Engineer: The target is the helix-turn-helix domain of a putative AraC-like transcription regulator from Streptomyces antibioticus.

Its sequence: ASALTFLHRDPAHSWTVAELASAAAVSRSTLAARFKATVGQGPLEYLTRWRIELTARQLREGSAPLAAIAHSVGYGSESALSVAFKRVLGMNPGDYRKH

The starting nanobody: QLQLVESGGGLVQAGGSLRLSCTASGFKFYMGWFRQGPGKEREFVASIRTLGGSTNYADSVKGRFTISRDNAKNTLYLQMNSLKSEDTAVYYCAATTYLPRSGYLRESDAEYWGKGTRVTVSS

The predicted pose of the binder on its target:
């Protein structure tokens, strides 16, 4: 409950695998294995998907500019968010919002 | 490009069990199962949220059917127990990359559909 809880509670934090493992009181290899077994991917990959879900929610619910959304979910720029968003969902955020 | 591929349908006697599978291509926020019986409209069976794993079931299948995912294989399952003749239908896997407002996968939310797999429950 600890590693996953940290990611859900503070998605904008610049988590590293080392920091997350330390917070969860496990080794890096144990953390990676547990995430792969339970969620099918590593912890930073999971964080990316969570940030994209939060982005999708904000795109659906409001008109906040993409730069503001990027900052709120932990991306340093609108461009960085857009690249990640397209990689995960296969479309850019602007097209998603028009849905 | 195929987004959803179902398998596992077949003929089963009433009271029996069957497990359906659906392999997804790429990430989906929600996945679920729908079914269409003879002469009926397609109806919701069950859905699951990919992140966090929360589930929703139609009243007619609660306690008998279990939806689950193998996250490593990106595969959705429907375990169907205590099957009844009214469960006879074509079962469709469905999914979406658009986050539903309702908190489960309604038919109107589904972006992708499988071809369906037939389940026949005989008495």
């Amino acid at each position: 409950a600890s590693a996953l809880t940290f990611l859900h509670r503070d998605p904008a934090h610049s988590w590293t695998v080392a920091e997350l493992a330390s917070a969860a009181a496990v080794s890096r290899s144990t953390l990676a294995a547990r995430f792969k077994a339970t969620v099918g991917q590593g912890p930073l990959e999971y964080l990316t998907r969570w940030r994209i879900e939060l982005t999708a929610r904000q795109l659906r619910e409001g008109s906040a500019p993409l730069a503001a959304i990027a900052h709120s979910v932990g991306y340093g720029s609108e461009s960085a968010l857009s690249v990640a968003f397209k990689r995960v969902l296969g479309m850019n955020p602007g097209d998603y919002r028009k849905h | 490009q195929l987004q959803l591929v179902e398998s596992g349908g077949g003929l089963v006697q009433a009271g029996g069990s069957l497990r359906l599978s659906c392999t997804a291509s790429g990430f989906k926020f929600y996945m679920g199962w729908f079914r269409q019986g003879p002469g009926k409209e397609r109806e919701f069976v069950a859905s699951i949220r990919t992140l966090g794993g929360s589930t929703n079931y139609a009243d007619s299948v609660k306690g008998r059917f279990t939806i689950s995912r193998d996250n490593a294989k990106n595969t959705l399952y429907l375990q169907m127990n205590s099957l009844k003749s009214e469960d006879t239908a074509v079962y469709y896997c469905a999914a979406t990359t658009y986050l539903p407002r309702s908190g489960y996968l309604r038919e109107s939310d589904a972006e992708y559909w499988g071809k369906g797999t037939r389940v026949t429950v005989s008495s």

What is the site like?

Analyst: Mostly helical, mixing hydrophobic residues such as Tyr46 and Leu89 with charged Glu53, Arg57 and Arg60. Numbering is sequential along each chain, without an antibody scheme. The structures, and each mutation's effect on binding, are computed rather than measured.

Engineer: What do F29K, Y98E and R101E do to the binder?

Analyst: They bring a large predicted loss, with no reliable pose. Binder Phe29, in CDR1, originally rests against target Ile52, Glu53, Ala56 and Leu89, and CDR3's Tyr98 against target Met91, Tyr96 and His99. Charges may suit these largely nonpolar patches poorly.

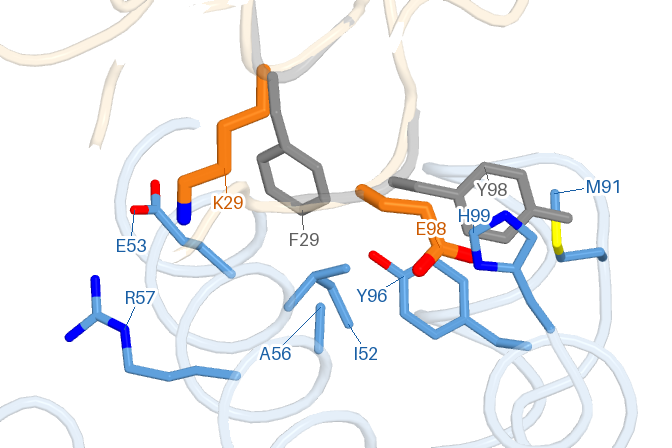
F29K and Y98E overlaid on the earlier pose near target Ile52 and Tyr96, with old side chains gray, new ones orange and target residues blue. The close-ups each come from a single predicted structure, whose polar contacts are dashed; the text goes by what most predictions agree on, which may be fewer bonds.

Engineer: And S54T, T97S and Y98R?

Analyst: Predicted affinity is about unchanged, so the start stays. Binder position 54 makes no steady contact either way, Ser97 loses target Leu89, and Arg98 keeps only target His99. Three hydrogen bonds disappear, perhaps offset by one from binder Glu111 to that histidine.

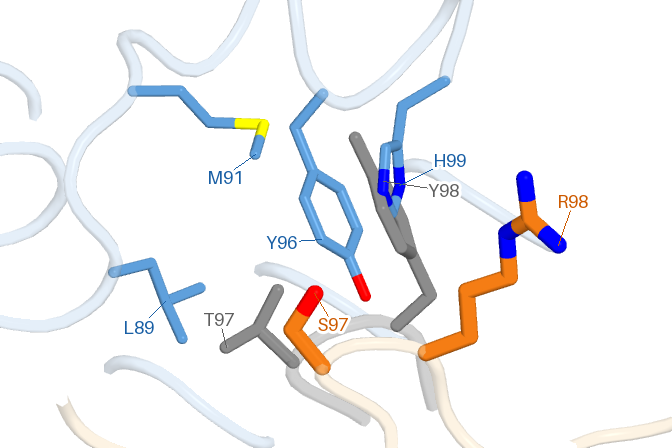
T97S and Y98R beside target Leu89, Met91, Tyr96 and His99.

Engineer: What about Y98R with L99G?

Analyst: This variant is predicted to bind far worse and cannot be placed confidently. Binder Leu99 normally lies against target Glu53 and Arg57, its backbone hydrogen-bonding to Arg60 and Tyr96. Glycine removes the side chain and may loosen CDR3.

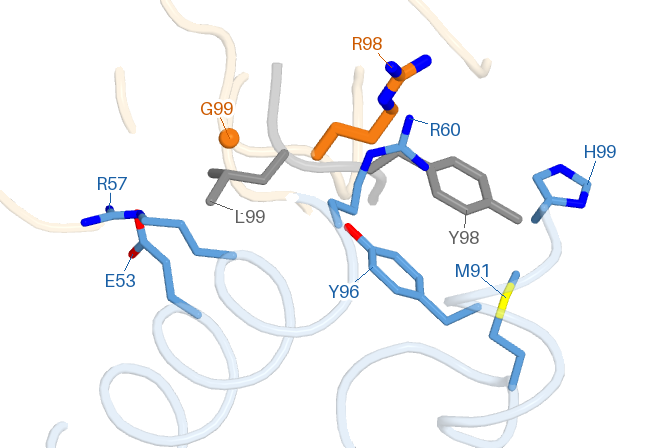
Y98R and L99G near target Glu53, Arg57 and Tyr96.

Engineer: R49Y with Y98H?

Analyst: Predicted affinity is far lower, the pose uncertain. Tyrosine cannot replace the salt bridge from binder Arg49, in CDR2, to target Glu53, and histidine may cover target Met91 and Tyr96 less well.

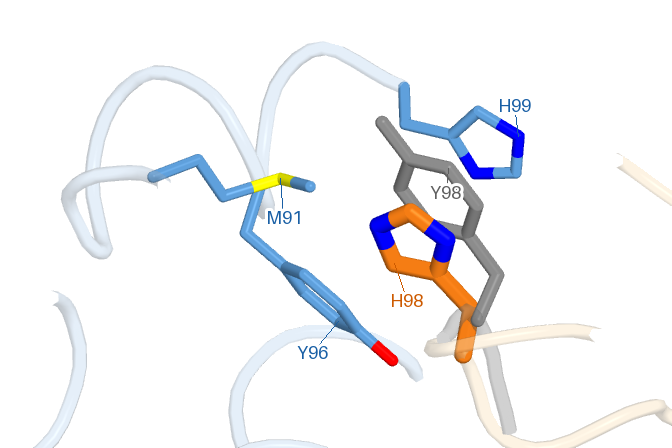
Y98H overlaid on the earlier pose beside target Met91, Tyr96 and His99.

Engineer: How do R49F and T97M fare?

Analyst: Another large predicted loss, without a dependable pose. The charge pairing with target Glu53 is again removed, while methionine might crowd target Leu89, which binder Thr97 touches.

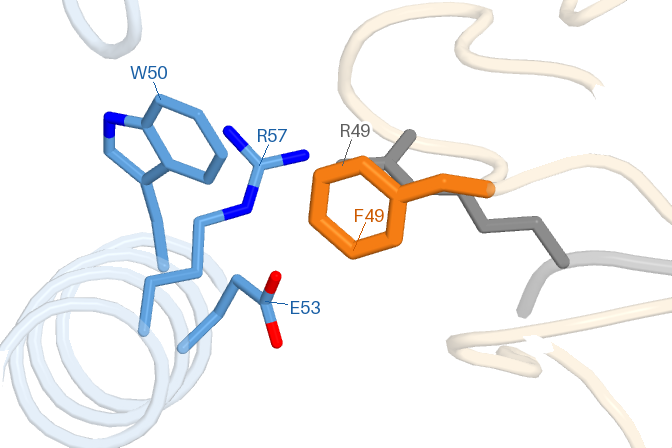
R49F near target Trp50, Glu53 and Arg57.

Engineer: And L51F with L99G?

Analyst: Predicted binding is far worse, and no pose is trustworthy. Binder Leu51 nestles among target Tyr46, Arg49, Trp50 and Glu53, where a ring may not fit, though losing binder Leu99 could suffice.

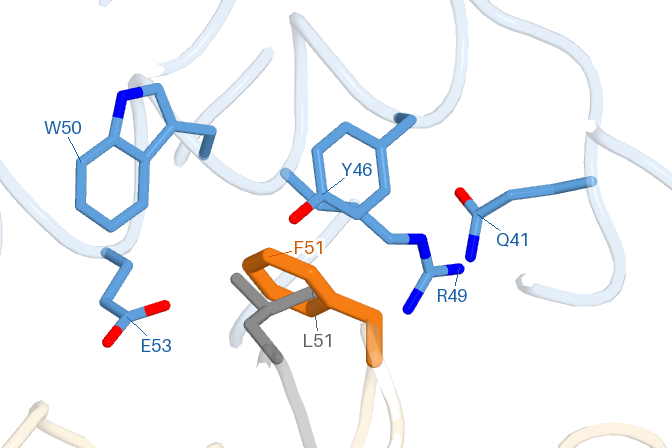
L51F among target Tyr46, Arg49, Trp50 and Glu53.

Engineer: What happens with F27Y, R49Y and R101Y?

Analyst: Predicted affinity falls sharply, leaving the pose unresolved. Binder Phe27, which contacts target Arg49 and Val88, gains a hydroxyl that may be costly to bury. Like the other variants with a ring at binder position 49, this one also forfeits the salt bridge.

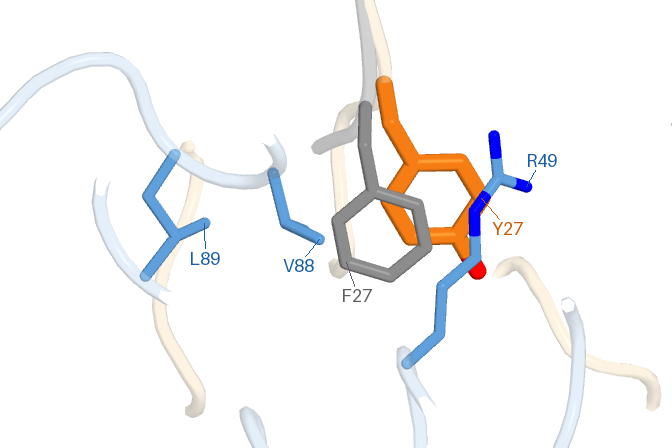
F27Y overlaid on the earlier pose near target Arg49, Val88 and Leu89.

Engineer: What about G53L and T97V?

Analyst: A predicted gain, making this the best design so far. Binder Leu53 grazes target Thr38, where glycine had no steady contact. Val97, shaped like threonine but nonpolar, keeps the packing against target Leu89 and the backbone bond to Tyr96. Binder framework residues Asn71 and Ala72 gain hydrogen bonds, while two to target Arg60 vanish. Neither mutation can be credited alone.

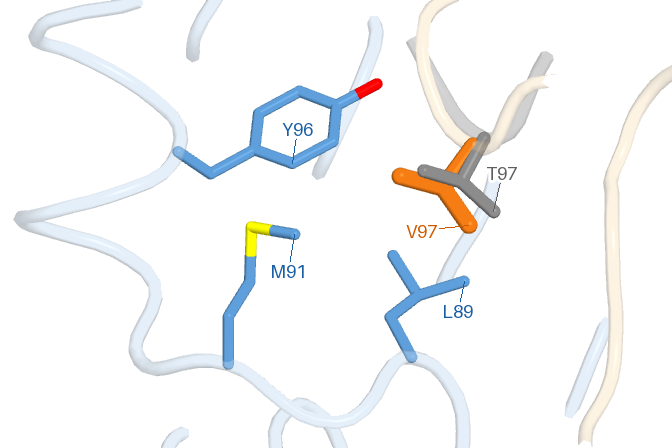
T97V beside target Leu89, Met91 and Tyr96.

Engineer: And adding R49K and Y98R to that?

Analyst: Predicted affinity is higher, and both carry forward. Lysine preserves the salt bridge to target Glu53. Binder Arg98 only brushes target Tyr96 and His99, but binder Glu111 now hydrogen-bonds to that histidine, and binder Leu51 gains target Trp50. Other contacts disappear, so the explanation is incomplete.

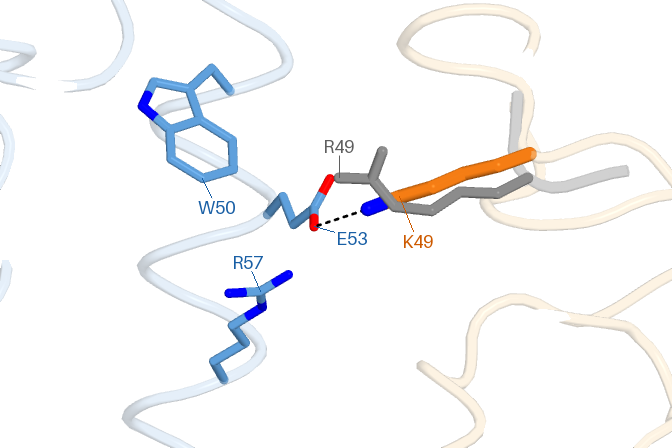
R49K near target Trp50, Glu53 and Arg57.

Engineer: F29W with L99R?

Analyst: A large predicted loss, with no credible pose. Both original side chains lie against target Glu53 and Ala56. Tryptophan may be too bulky there, and arginine may be repelled by target Arg57.

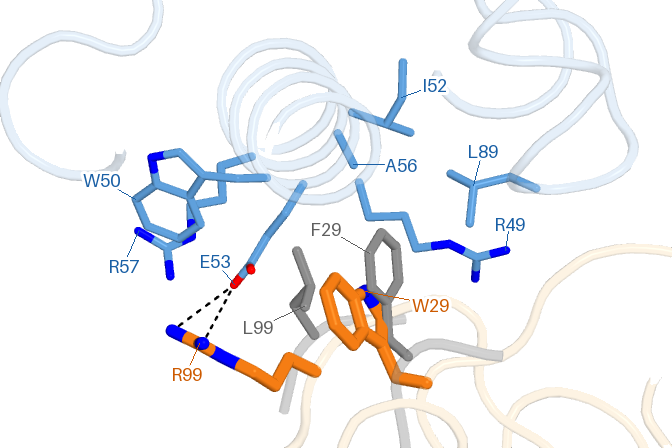
F29W and L99R around target Glu53, Ala56 and Arg57.

Engineer: What do G52I, R98M and E111D give?

Analyst: The variant is predicted to bind better and becomes the best design so far. Binder Ile52 presses against target Tyr46, which glycine only skimmed. Met98, flexible and uncharged, settles against target Arg60, Tyr96 and His99. This packing and two regained CDR3 hydrogen bonds plausibly outweigh binder Asp111 losing target His99.

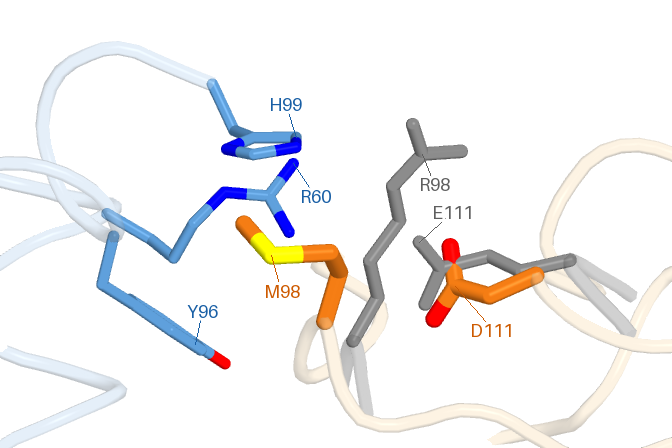
R98M and E111D with target Arg60, Tyr96 and His99.

Engineer: And K49R with L53Y?

Analyst: Predicted affinity is lower. Binder position 49 still pairs with target Glu53, and position 53 still touches target Val39, so the contacts do not explain it.

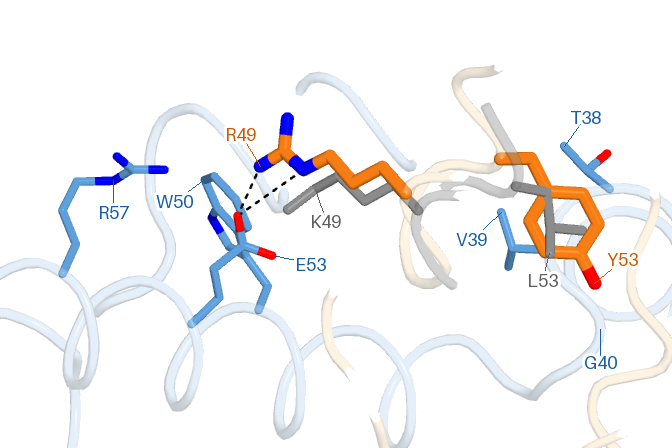
K49R and L53Y near target Val39, Glu53 and Arg57.

Engineer: How about F29L, T50N and R101Y?

Analyst: They are predicted to bind far worse. The smaller binder Leu29 no longer reaches target Ala56, Asn50 loses a faint contact with target Gln41, and Tyr101 lacks arginine's hydrogen bond to the target Arg60 backbone. Binder Leu99 also loses its bond to target Tyr96. These losses may add up.

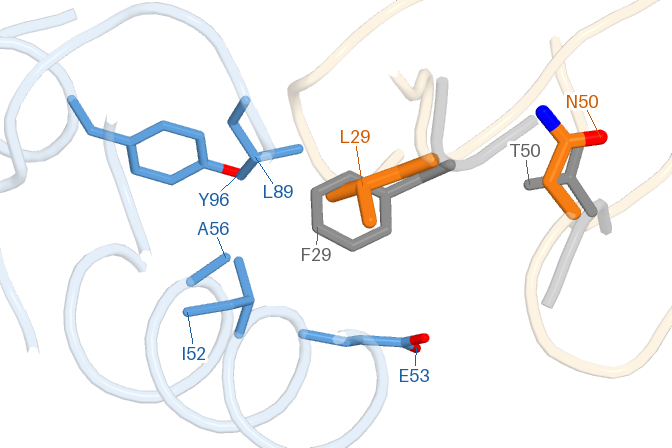
F29L and T50N with target Glu53, Ala56 and Leu89.

Engineer: I52W and R101E?

Analyst: A predicted loss. Binder Trp52 keeps target Tyr46 and adds His8, but Glu101 makes no steady contact, despite a charge that might attract target Arg60. Losing the hydrogen bond there may matter more than easing repulsion.

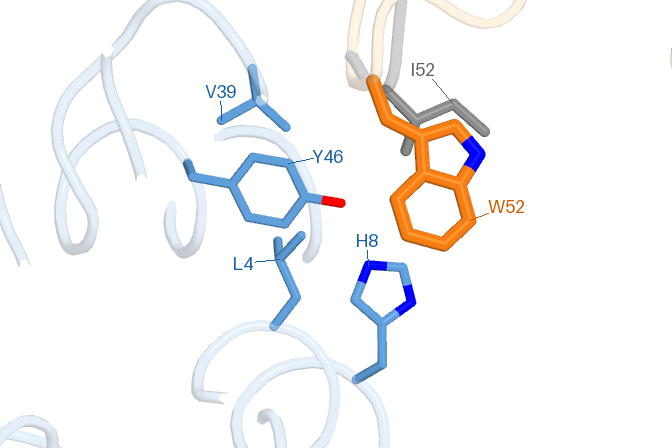
I52W near target His8, Val39 and Tyr46.

Engineer: What about I52L, V97S and L99G?

Analyst: Predicted affinity is far lower, with no reliable placement. The mutations alter residues contacting target Tyr46, Tyr96 and the Glu53 helix. Every variant with L99G loses heavily, which implicates it, although it never appears alone.

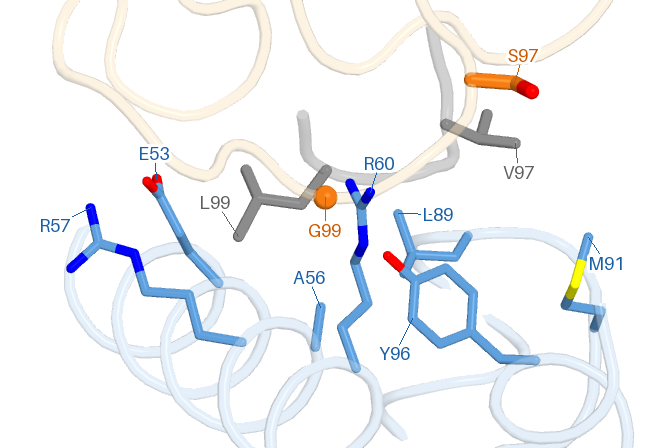
V97S and L99G near target Glu53, Arg57 and Tyr96.

Engineer: And L53G with M98R?

Analyst: A large predicted loss, and the pose shifts. Binder Gly53 releases target Val39, Arg98 trades methionine's packing for a glancing touch on target Leu89, and binder Lys49 loses its salt bridge. Arg98 is tolerated in some earlier variants, so its effect may depend on the accompanying residues.

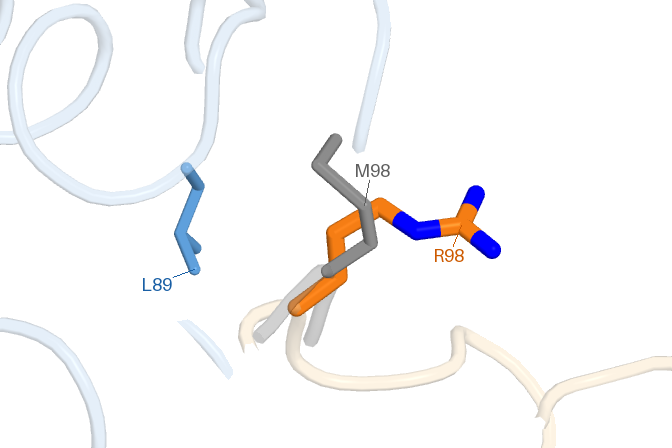
M98R near target Leu89, with the old binder overlaid on the new pose.

Engineer: Which design is best overall?

Analyst: The one carrying R49K, G52I, G53L, T97V, Y98M and E111D relative to the start. Its predicted affinity is far higher, and its interface is confidently modelled.

Its sequence: QLQLVESGGGLVQAGGSLRLSCTASGFKFYMGWFRQGPGKEREFVASIKTLILSTNYADSVKGRFTISRDNAKNTLYLQMNSLKSEDTAVYYCAATVMLPRSGYLRESDADYWGKGTRVTVSS

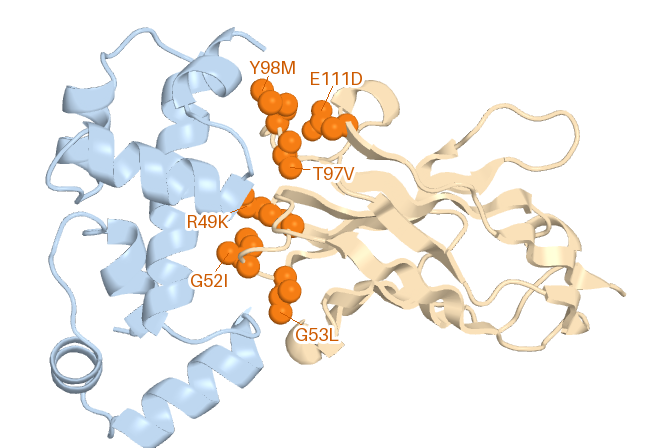
The final complex, target pale blue and binder pale orange, with side chains that differ from the start as orange spheres.

Engineer: So what does this target want from a binder?

Analyst: The predictions favor hydrophobic packing around a salt bridge from binder Lys49 to target Glu53. In CDR1, that means phenylalanines at 27 and 29. In CDR2, aliphatic Leu51, Ile52 and Leu53 cover target Trp50, Tyr46 and Val39. In CDR3, Met98 and Leu99 supply nonpolar packing, while the backbones of Val97 and Leu99, along with Arg101, provide hydrogen bonds to target Tyr96 and Arg60.

Because mutations come in groups, the cautions are inferences: on the binder, avoid glycine at 99, rings at 49, and replacing Phe29 or Arg101. Extra bulk is no guarantee either, since variants with aromatics at 51, 52 or 53 are all predicted to bind worse.